Designing a minibinder against segregation and condensation protein B

The site on this protein, from Armatimonadota, posed a mixed chemical problem. A binder had to cover a hydrophobic patch on a group of helices, accommodate the acidic and basic side chains around it, and satisfy the backbone of a neighbouring strand. All structures and effects on binding described here were computed, and none was measured.

Target sequence: MQQLEQPEGSVNLAAALECLLFLAEEPLPEADLARMLEVTPTRTRELLDELSRQYEGRGLQLVKIAGGWQLRTRTEYAPYISRLHEPEKLRLSRPALETLAIIAYRQPVTRPEMEAIRGVNVDGVVSTLLSHNLIEERGRKEAPGRPMLYGTTREFLNHFGIDKLEDLPELPATEEAAAEAEAAALLPQQDASDSPAPESAADDSPTPPQPTVEDVKDADDLSGQTTQSQQ

Starting binder, 84 residues: NKKKKKKKRKFIRLRYLLALEYLIILTGNDDIEFDDDDEDEDEDEDEDEVFKEFIKELKKLPKEEARKFMNSYGKKYYKKLMKQ

The two are predicted to dock like this:
């Protein structure tokens, strides 16, 4: 049976995309959208851009979260939305949330490493985080005992409203004495498998991936640099 | 000493929690709820008051000032936590 389908240009595919995103309860990856709309990935991106522009200045917005796309309300309207009724919420105990934060920032990480920071056993909270699918096992560390490594999941990204782990905020600055205590806590307590490793000593100069503004002005020297910057 | 060491570790522990709380504030996320249980009645309640005050002040600030305030955690609240 042949359907009398209009050419792609005569169908409002941006409106179709809007319907898909409106009905979806989880973020939809671009590949799924392309498949559902029966268009190329390039065309899918064009449609997403077009739809995003249509939502400028409105109460809803199109966001990329957890590797997919979703319609969400804009945060500035939260006071009105809260009057509607309470939404379903992920409920975590404070110890579970603390452990989740450690995993998010230190992944891949083992239970002994979590416990070194927490100061207590983490078996219960790890079990809870696994049951919510917020963390997952990431294989075993190549170290004595081959302990299991843990990391966060796509569901973690979805619940925290970010697209990727790089969207996590930087950890807040810390006092010198607290930095020394953190470095000591990262050392394995059980065995002297010393890994005071690449984490710098508790000084104020960690090894940033690429320092952009932290040129120490200890030098009165003139710069003989070739291509780094212009004055 | 041993009590000072525990407070330093608590300060570090809460630093990670603070970063996630800040993310929740930035995104306006209402999908996550803390279980603010009071079943820790045999714990020192003063330990959490400093952190709760910090979060309360953080929530009042515009985004630009919130970042600066969050970075002051070590300077402003470390000394409070280390008092005996």
């Amino acid at each position: 049976m042949q359907q009398l389908e209009q050419p792609e240009g005569s169908v409002n595919l941006a409106a179709a995309l809007e319907c898909l995103l409106f009905l979806a309860e989880e973020p939809l990856p671009e590949a799924d959208l392309a498949r559902m709309l029966e268009v190329t990935p390039t065309r899918t991106r064009e449609l997403l851009d077009e739809l995003s522009r249509q939502y400028e200045g409105r109460g809803l917005q199109l966001v990329k979260i957890a590797g997919g796309w979703q319609l969400r309300t804009r945060t500035e309207y939260a006071p009105y939305i809260s009057r509607l009724h309470e939404p379903e919420k992920l409920r975590l105990s404070r110890p579970a949330l603390e452990t989740l934060a450690i995993i998010a920032y230190r992944q891949p990480v083992t239970r002994p490493e979590m416990e070194a920071i927490r100061g207590v056993n983490v078996d219960g909270v790890v079990s809870t985080l696994l049951s919510h699918n917020l963390i997952e096992e990431r294989g075993r560390k190549e170290a004595p005992g081959r302990p299991m490594l843990y990391g966060t999941t796509r569901e973690f990204l979805n619940h925290f409203g970010i697209d990727k782990l790089e969207d996590l905020p930087e950890l807040p600055a810390t006092e010198e004495a607290a930095a020394e205590a953190e470095a000591a806590a990262l050392l394995p307590q059980q065995d002297a498998s010393d890994s005071p490793a690449p984490e710098s000593a508790a000084d104020d100069s960690p090894t940033p991936p690429q320092p952009t503004v932290e040129d120490v002005k200890d030098a009165d020297d003139l710069s003989g640099q070739t291509t780094q910057s212009q004055q | 000493n041993k009590k000072k060491k525990k407070k330093k570790r608590k300060f570090i522990r809460l630093r990670y929690l603070l970063a996630l709380e800040y993310l929740i504030i930035l995104t306006g996320n209402d999908d996550i709820e803390f279980d603010d249980d009071d079943e820790d009645e045999d714990e020192d309640e003063d330990e959490d008051e400093v952190f709760k005050e910090f979060i309360k002040e953080l929530k009042k600030l515009p985004k630009e000032e919130a970042r600066k305030f969050m970075n002051s955690y070590g300077k402003k609240y470390y000394k409070k936590l280390m008092k005996q």

The binder laid its first helix across the patch, paired a short strand with the target's strand, and added contacts from its second and third helices. Each mutant was built on the best design so far, the incumbent, and compared with it.

L14V/D35F in the binder was predicted to weaken binding to the target. Leu14, in the first helix, had grazed the target's Arg94 and Glu98, whereas valine made no lasting contact. Phe35 kept the aspartate's backbone hydrogen bond to target Leu92, added one to Arg94, and packed against Arg91, Leu92 and Ser93. Binder Ile12 lost target Ala181, but the contacts did not clearly explain the decline.

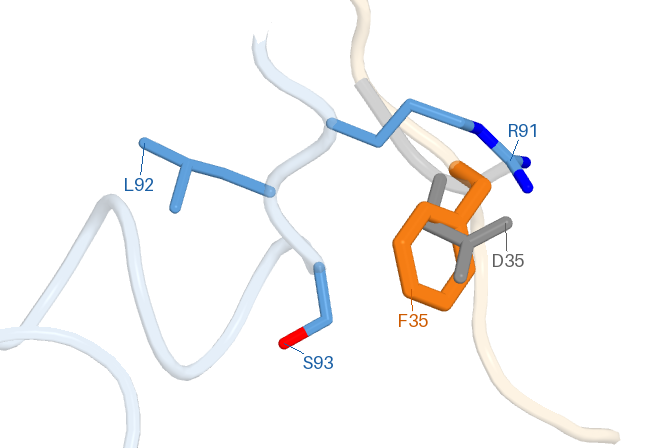
D35F is shown by target Arg91, Leu92 and Ser93, with the old side chain gray, the new one orange and target residues blue. Each close-up shows one of several predicted models, with close polar atoms joined by dashes; the text goes by what most predictions agree on, which may be fewer bonds.

As a result of R15L/F51V, predicted affinity fell sharply, and the complex could not be modelled with confidence. Arg15, in the first helix, had lain against target Leu171, Pro172 and Thr174, hydrogen-bonding to the Pro172 backbone and forming a salt bridge with Glu182. Leucine could offer neither polar interaction. Phe51 hardly reached the target, though shrinking it may have disturbed the binder's own packing.

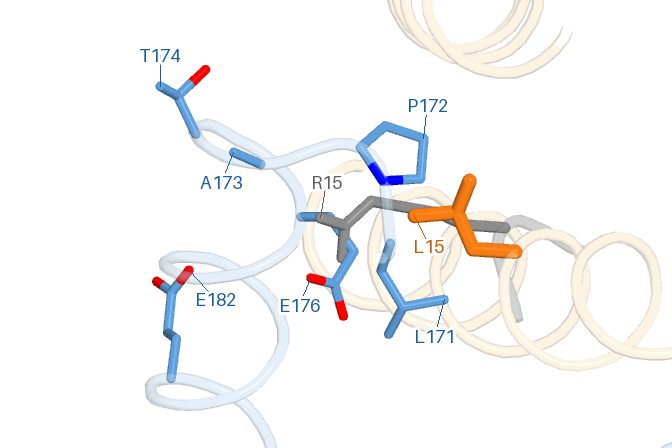
R15L is shown with target Leu171 to Thr174, Glu176 and Glu182.

The L14M/D48E mutant was evaluated and was expected to bind more weakly than the incumbent. Met14 skimmed target Arg94 and Glu98 as leucine had, and Glu48, in the second helix, preserved the salt bridge to Arg94. Binder Arg13 gained target Ile117, while binder Tyr78 lost Ala177. These small shifts left the result unexplained.

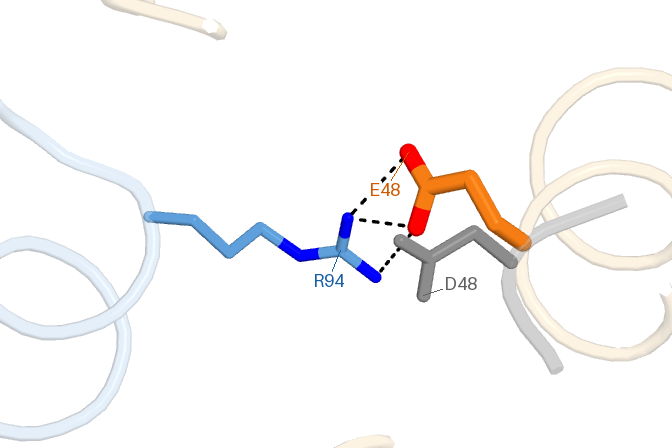
D48E is shown beside target Arg94.

With I12W/Y16M on the binder, modelled binding was far below the incumbent's, and no reliable arrangement emerged. Both positions lay in the first helix. Ile12 had rested on target Ala181 and Glu182. Tyr16 had nestled among Ala101, Ile102, Tyr105, Arg106, Ile117 and Leu171 and hydrogen-bonded to Glu182. A bulky tryptophan might have crowded the interface, and methionine might have replaced the ring poorly.

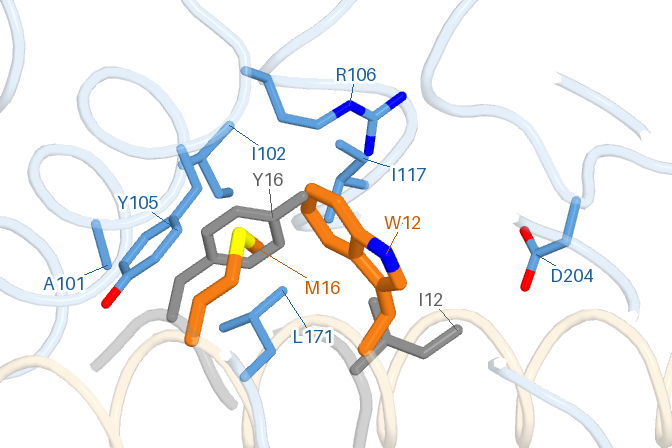
Y16M and I12W are shown with target Ala101, Ile102, Tyr105, Arg106, Ile117, Leu171 and Asp204.

When R13N/D48E was assessed, the mutant was predicted to bind much less strongly than the incumbent. Arg13, in the first helix, had formed a salt bridge with target Glu98, despite lying near the like-charged Arg118. The short, neutral asparagine instead packed on Ile117 and hydrogen-bonded to its backbone. Glu48 no longer held target Arg94, and binder Lys8, Phe11 and Ile12 lost contacts with Ala178 or Ala181. Losing both salt bridges plausibly contributed.

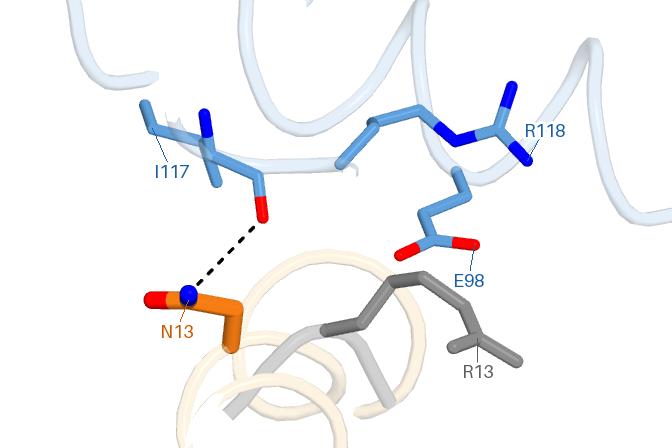
R13N is shown with target Glu98, Ile117 and Arg118.

E33F/D48R in the binder weakened computed binding, and the binder shifted on the target. Phe33 kept the strand's backbone hydrogen bonds to target Leu90 and Leu92, but gave up the glutamate's salt bridge to Arg91 and its packing on Lys89. Arg48 made no stable contact where aspartate had paired with target Arg94. This basic stretch of the target probably preferred acidic partners.

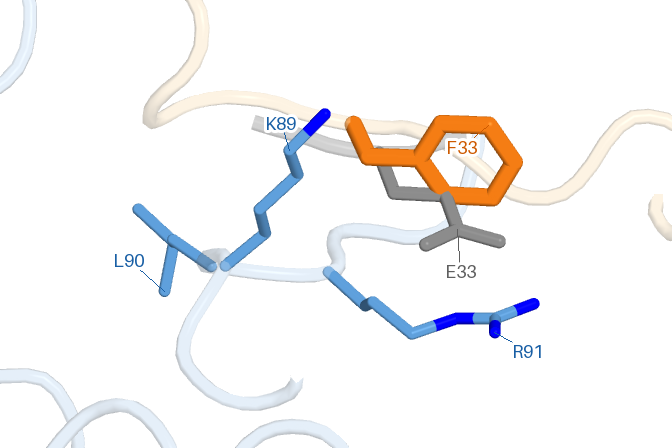
E33F is shown with target Lys89, Leu90 and Arg91.

Following R9Q/Y16M, predicted affinity decreased and the binder moved. Gln9, in the first helix, retained the arginine's hydrogen bond to the backbone of target Ala116 and packed on Ile117 instead of Gly119. Met16 kept most of the tyrosine's neighbours but lost Ile117 and the hydrogen bond to Glu182. This milder decline suggested that Y16M alone did not account for the collapse of I12W/Y16M.

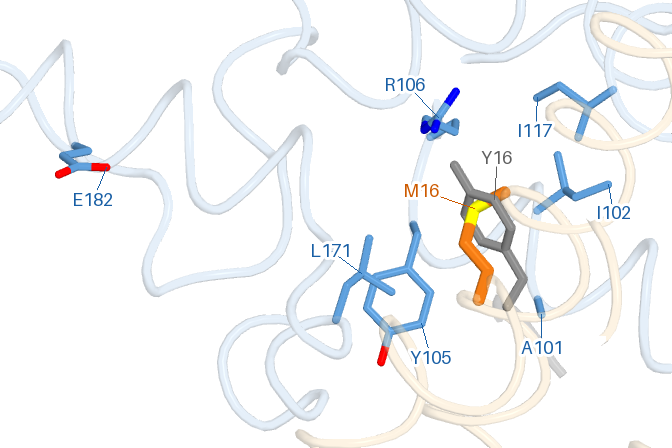
Y16M is shown with target Ala101, Ile102, Tyr105, Arg106, Ile117, Leu171 and Glu182.

The R15Y/N71G mutant was modelled as binding far more weakly than the incumbent, with no trustworthy placement on the target. Tyrosine, like leucine earlier, removed the charge that had paired with target Glu182, which suggested a need for a cation at position 15. However, Asn71 had only brushed target Pro172 and Ala173, and glycine there could have destabilized the binder's third helix.

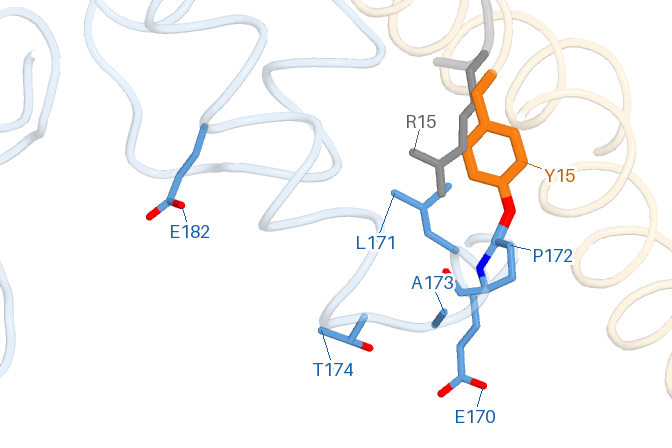
R15Y is shown with target Glu170 to Thr174 and Glu182.

With L17F/D30A, predicted binding was down against the incumbent. Phe17, in the first helix, met the same target residues as leucine: Arg94, Leu97 and Glu98. Ala30, in a loop, packed on Phe160, whereas aspartate had grazed Lys89. The binder shifted, gaining hydrogen bonds around that loop while its Lys8, Phe11 and Ile12 lost their packing on target Ala178 or Ala181. The larger ring may have pushed the helix out of position.

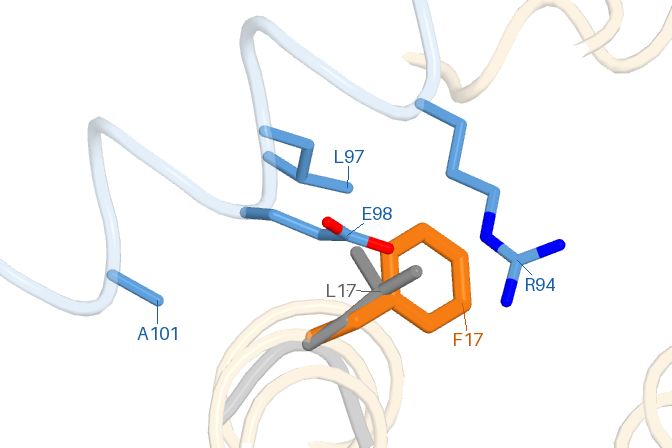
L17F is shown with target Arg94, Leu97, Glu98 and Ala101.

Assessed against the target, K8L/G74A was predicted to bind more strongly, and it became the incumbent. Leu8 packed on target Glu182, where lysine had met Ala181. Ala74, like glycine, hardly touched the target, but alanine generally stabilizes helices. As the binder resettled, its Arg13, Ala19 and Leu20 gained target Ile117, Leu171 and Leu97, respectively. Binder Tyr16 lost Ile117 and its hydrogen bond to Glu182, so that bond appeared dispensable. Either mutation could have driven the gain.

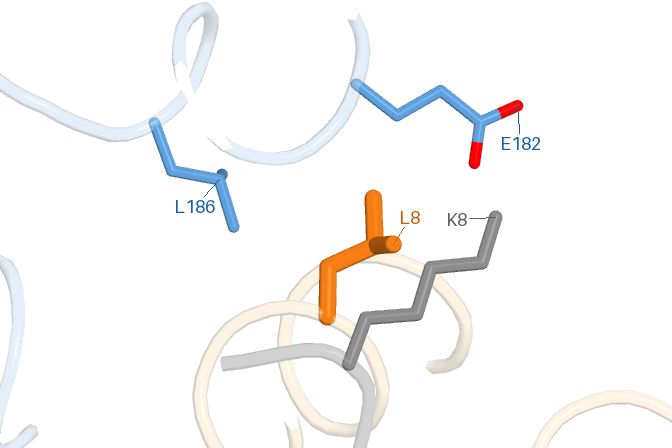
K8L is shown by target Glu182 and Leu186, with the old binder laid onto the new pose.

K68N/K75E in the binder left predicted binding about as it was, and the incumbent stayed. Both sites were in the third helix, and neither residue at 68 engaged the target. Glu75 packed on target Thr174 as lysine had, and its closeness to the like-charged Glu176 carried no evident cost.

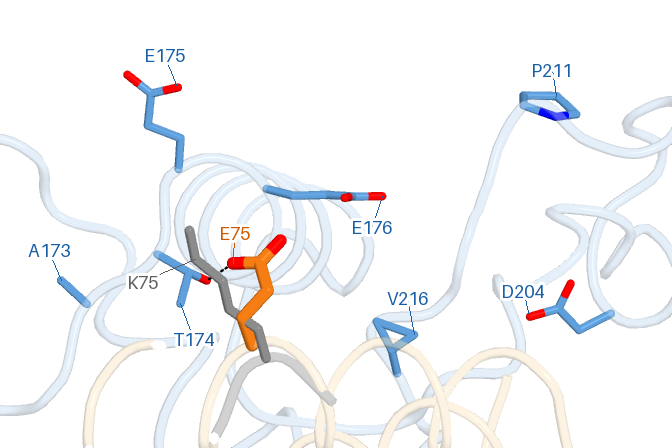
K75E is shown with target Ala173 to Glu176, Asp204, Pro211 and Val216.

After D40K/K80L, computed affinity roughly held, and the mutations were not kept. Lys40 lost the aspartate's faint loop contact with target Pro95. Leu80, in the third helix, found Gln210 and Pro211, where lysine had had no partner. The binder shifted, and its Thr27 lost a hydrogen bond to the Phe160 backbone, so gains and losses may have cancelled.

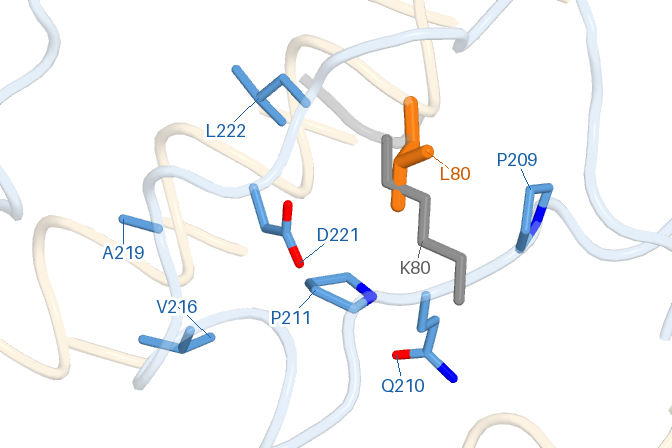
K80L is shown with target Pro209 to Pro211, Val216, Ala219, Asp221 and Leu222.

The R15K/N29Q mutant was expected to bind more strongly than the incumbent and replaced it. Arg15 had by then been pairing with target Glu180. Lysine kept that salt bridge and packed on Pro172, giving up Leu171 and the backbone hydrogen bond. Gln29, in a loop, retained the asparagine's hydrogen bond to the target His159 backbone, added one to Arg72, and packed on Phe160 and Gly161. The binder shifted, and its Asp31 gained a hydrogen bond to His159. Retained charge at 15 and longer reach at 29 offered a plausible explanation, though neither was tested alone.

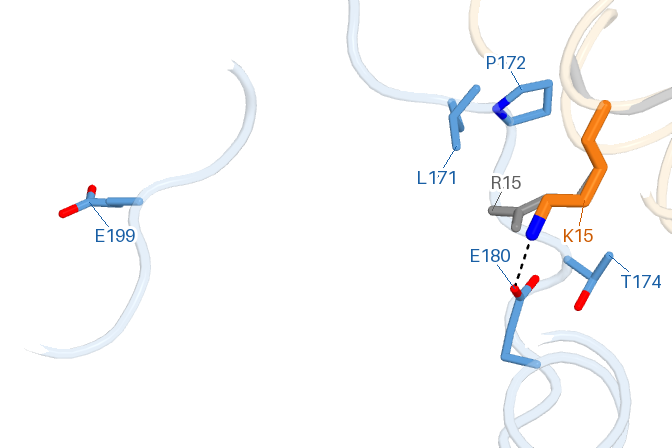
R15K is shown with target Leu171, Pro172, Thr174, Glu180 and Glu199.

With D36E/D37V, modelled binding was essentially flat, and the incumbent remained. Asp37 had only skimmed target Ser93, and neither new loop residue made a persistent contact, so there was probably little to gain or lose.

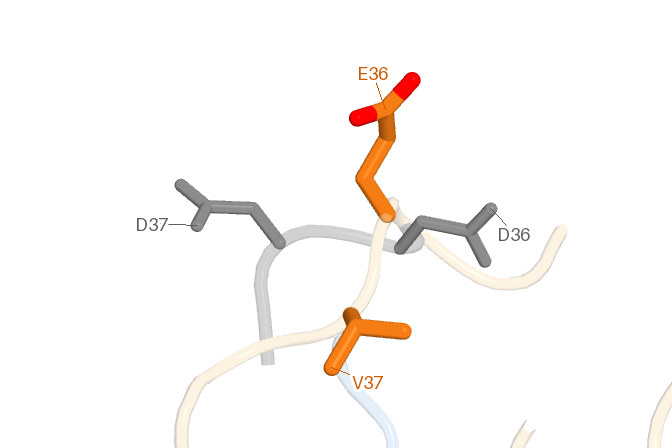
D37V and D36E are shown, with no target residue close enough to be drawn.

When L8M/I24V was assessed, it was predicted to bind about as strongly as the incumbent and was not adopted. Met8 kept the leucine's contacts with target Glu182 and Leu186 and added Ala183. Val24 still packed on Phe160, although binder Leu20 lost Phe156. Both first-helix positions seemed to tolerate a similar hydrophobic residue.

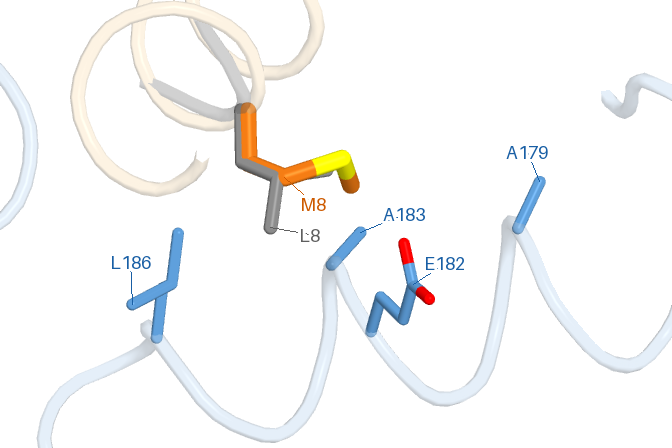
L8M is shown with target Ala179, Glu182, Ala183 and Leu186.

Y16A/K75H in the binder was predicted to weaken binding. Ala16 reached only target Ala101, abandoning Ile102, Tyr105, Arg106 and Leu171. His75 preserved the lysine's packing on Thr174 and Glu176, so the vacated tyrosine pocket was the likelier cause.

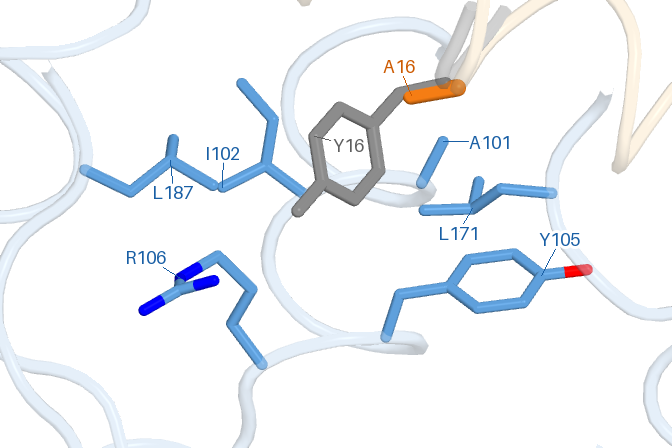
Y16A is shown with target Ala101, Ile102, Tyr105, Arg106, Leu171 and Leu187.

The best design overall carried K8L/R15K/N29Q/G74A. It was predicted to bind better than the start, with a confidently modelled interface.

Final binder: NKKKKKKLRKFIRLKYLLALEYLIILTGQDDIEFDDDDEDEDEDEDEDEVFKEFIKELKKLPKEEARKFMNSYAKKYYKKLMKQ

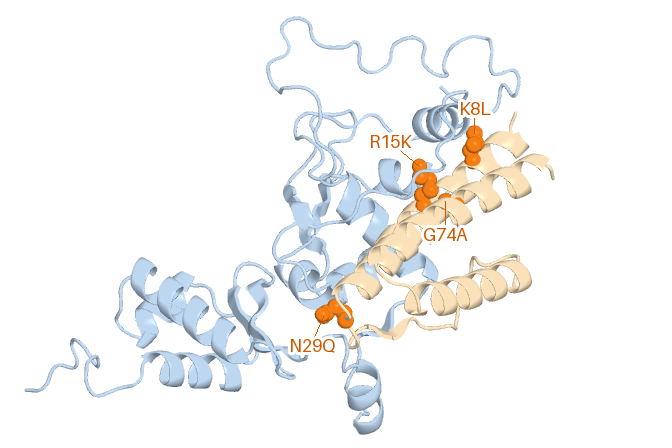
The final complex is shown with the target pale blue, the binder pale orange and the side chains that differ from the start as orange spheres.

The predictions favored a first helix with tyrosine at 16, filling the space by target Tyr105, and aliphatic residues at 8, 12, 17, 20, 23 and 24, covering Leu186, Leu97 and Phe160. Around these, they favored complementary charges: arginine at 13 for target Glu98, lysine or arginine at 15 for Glu180, and aspartate at 48 for Arg94. The best design also had glutamine at 29 reaching target Arg72, alanine at 74 within its third helix, and backbone pairing from 31, 33 and 35 to target Leu90 and Leu92.

The changes to avoid, as far as paired mutations could show, were removing the charge at 13 or 15, reversing it at 48, shrinking Tyr16, and placing aromatic residues at 12, 17 or 33. Peripheral substitutions at 36, 37, 40, 68 and 80 made little predicted difference.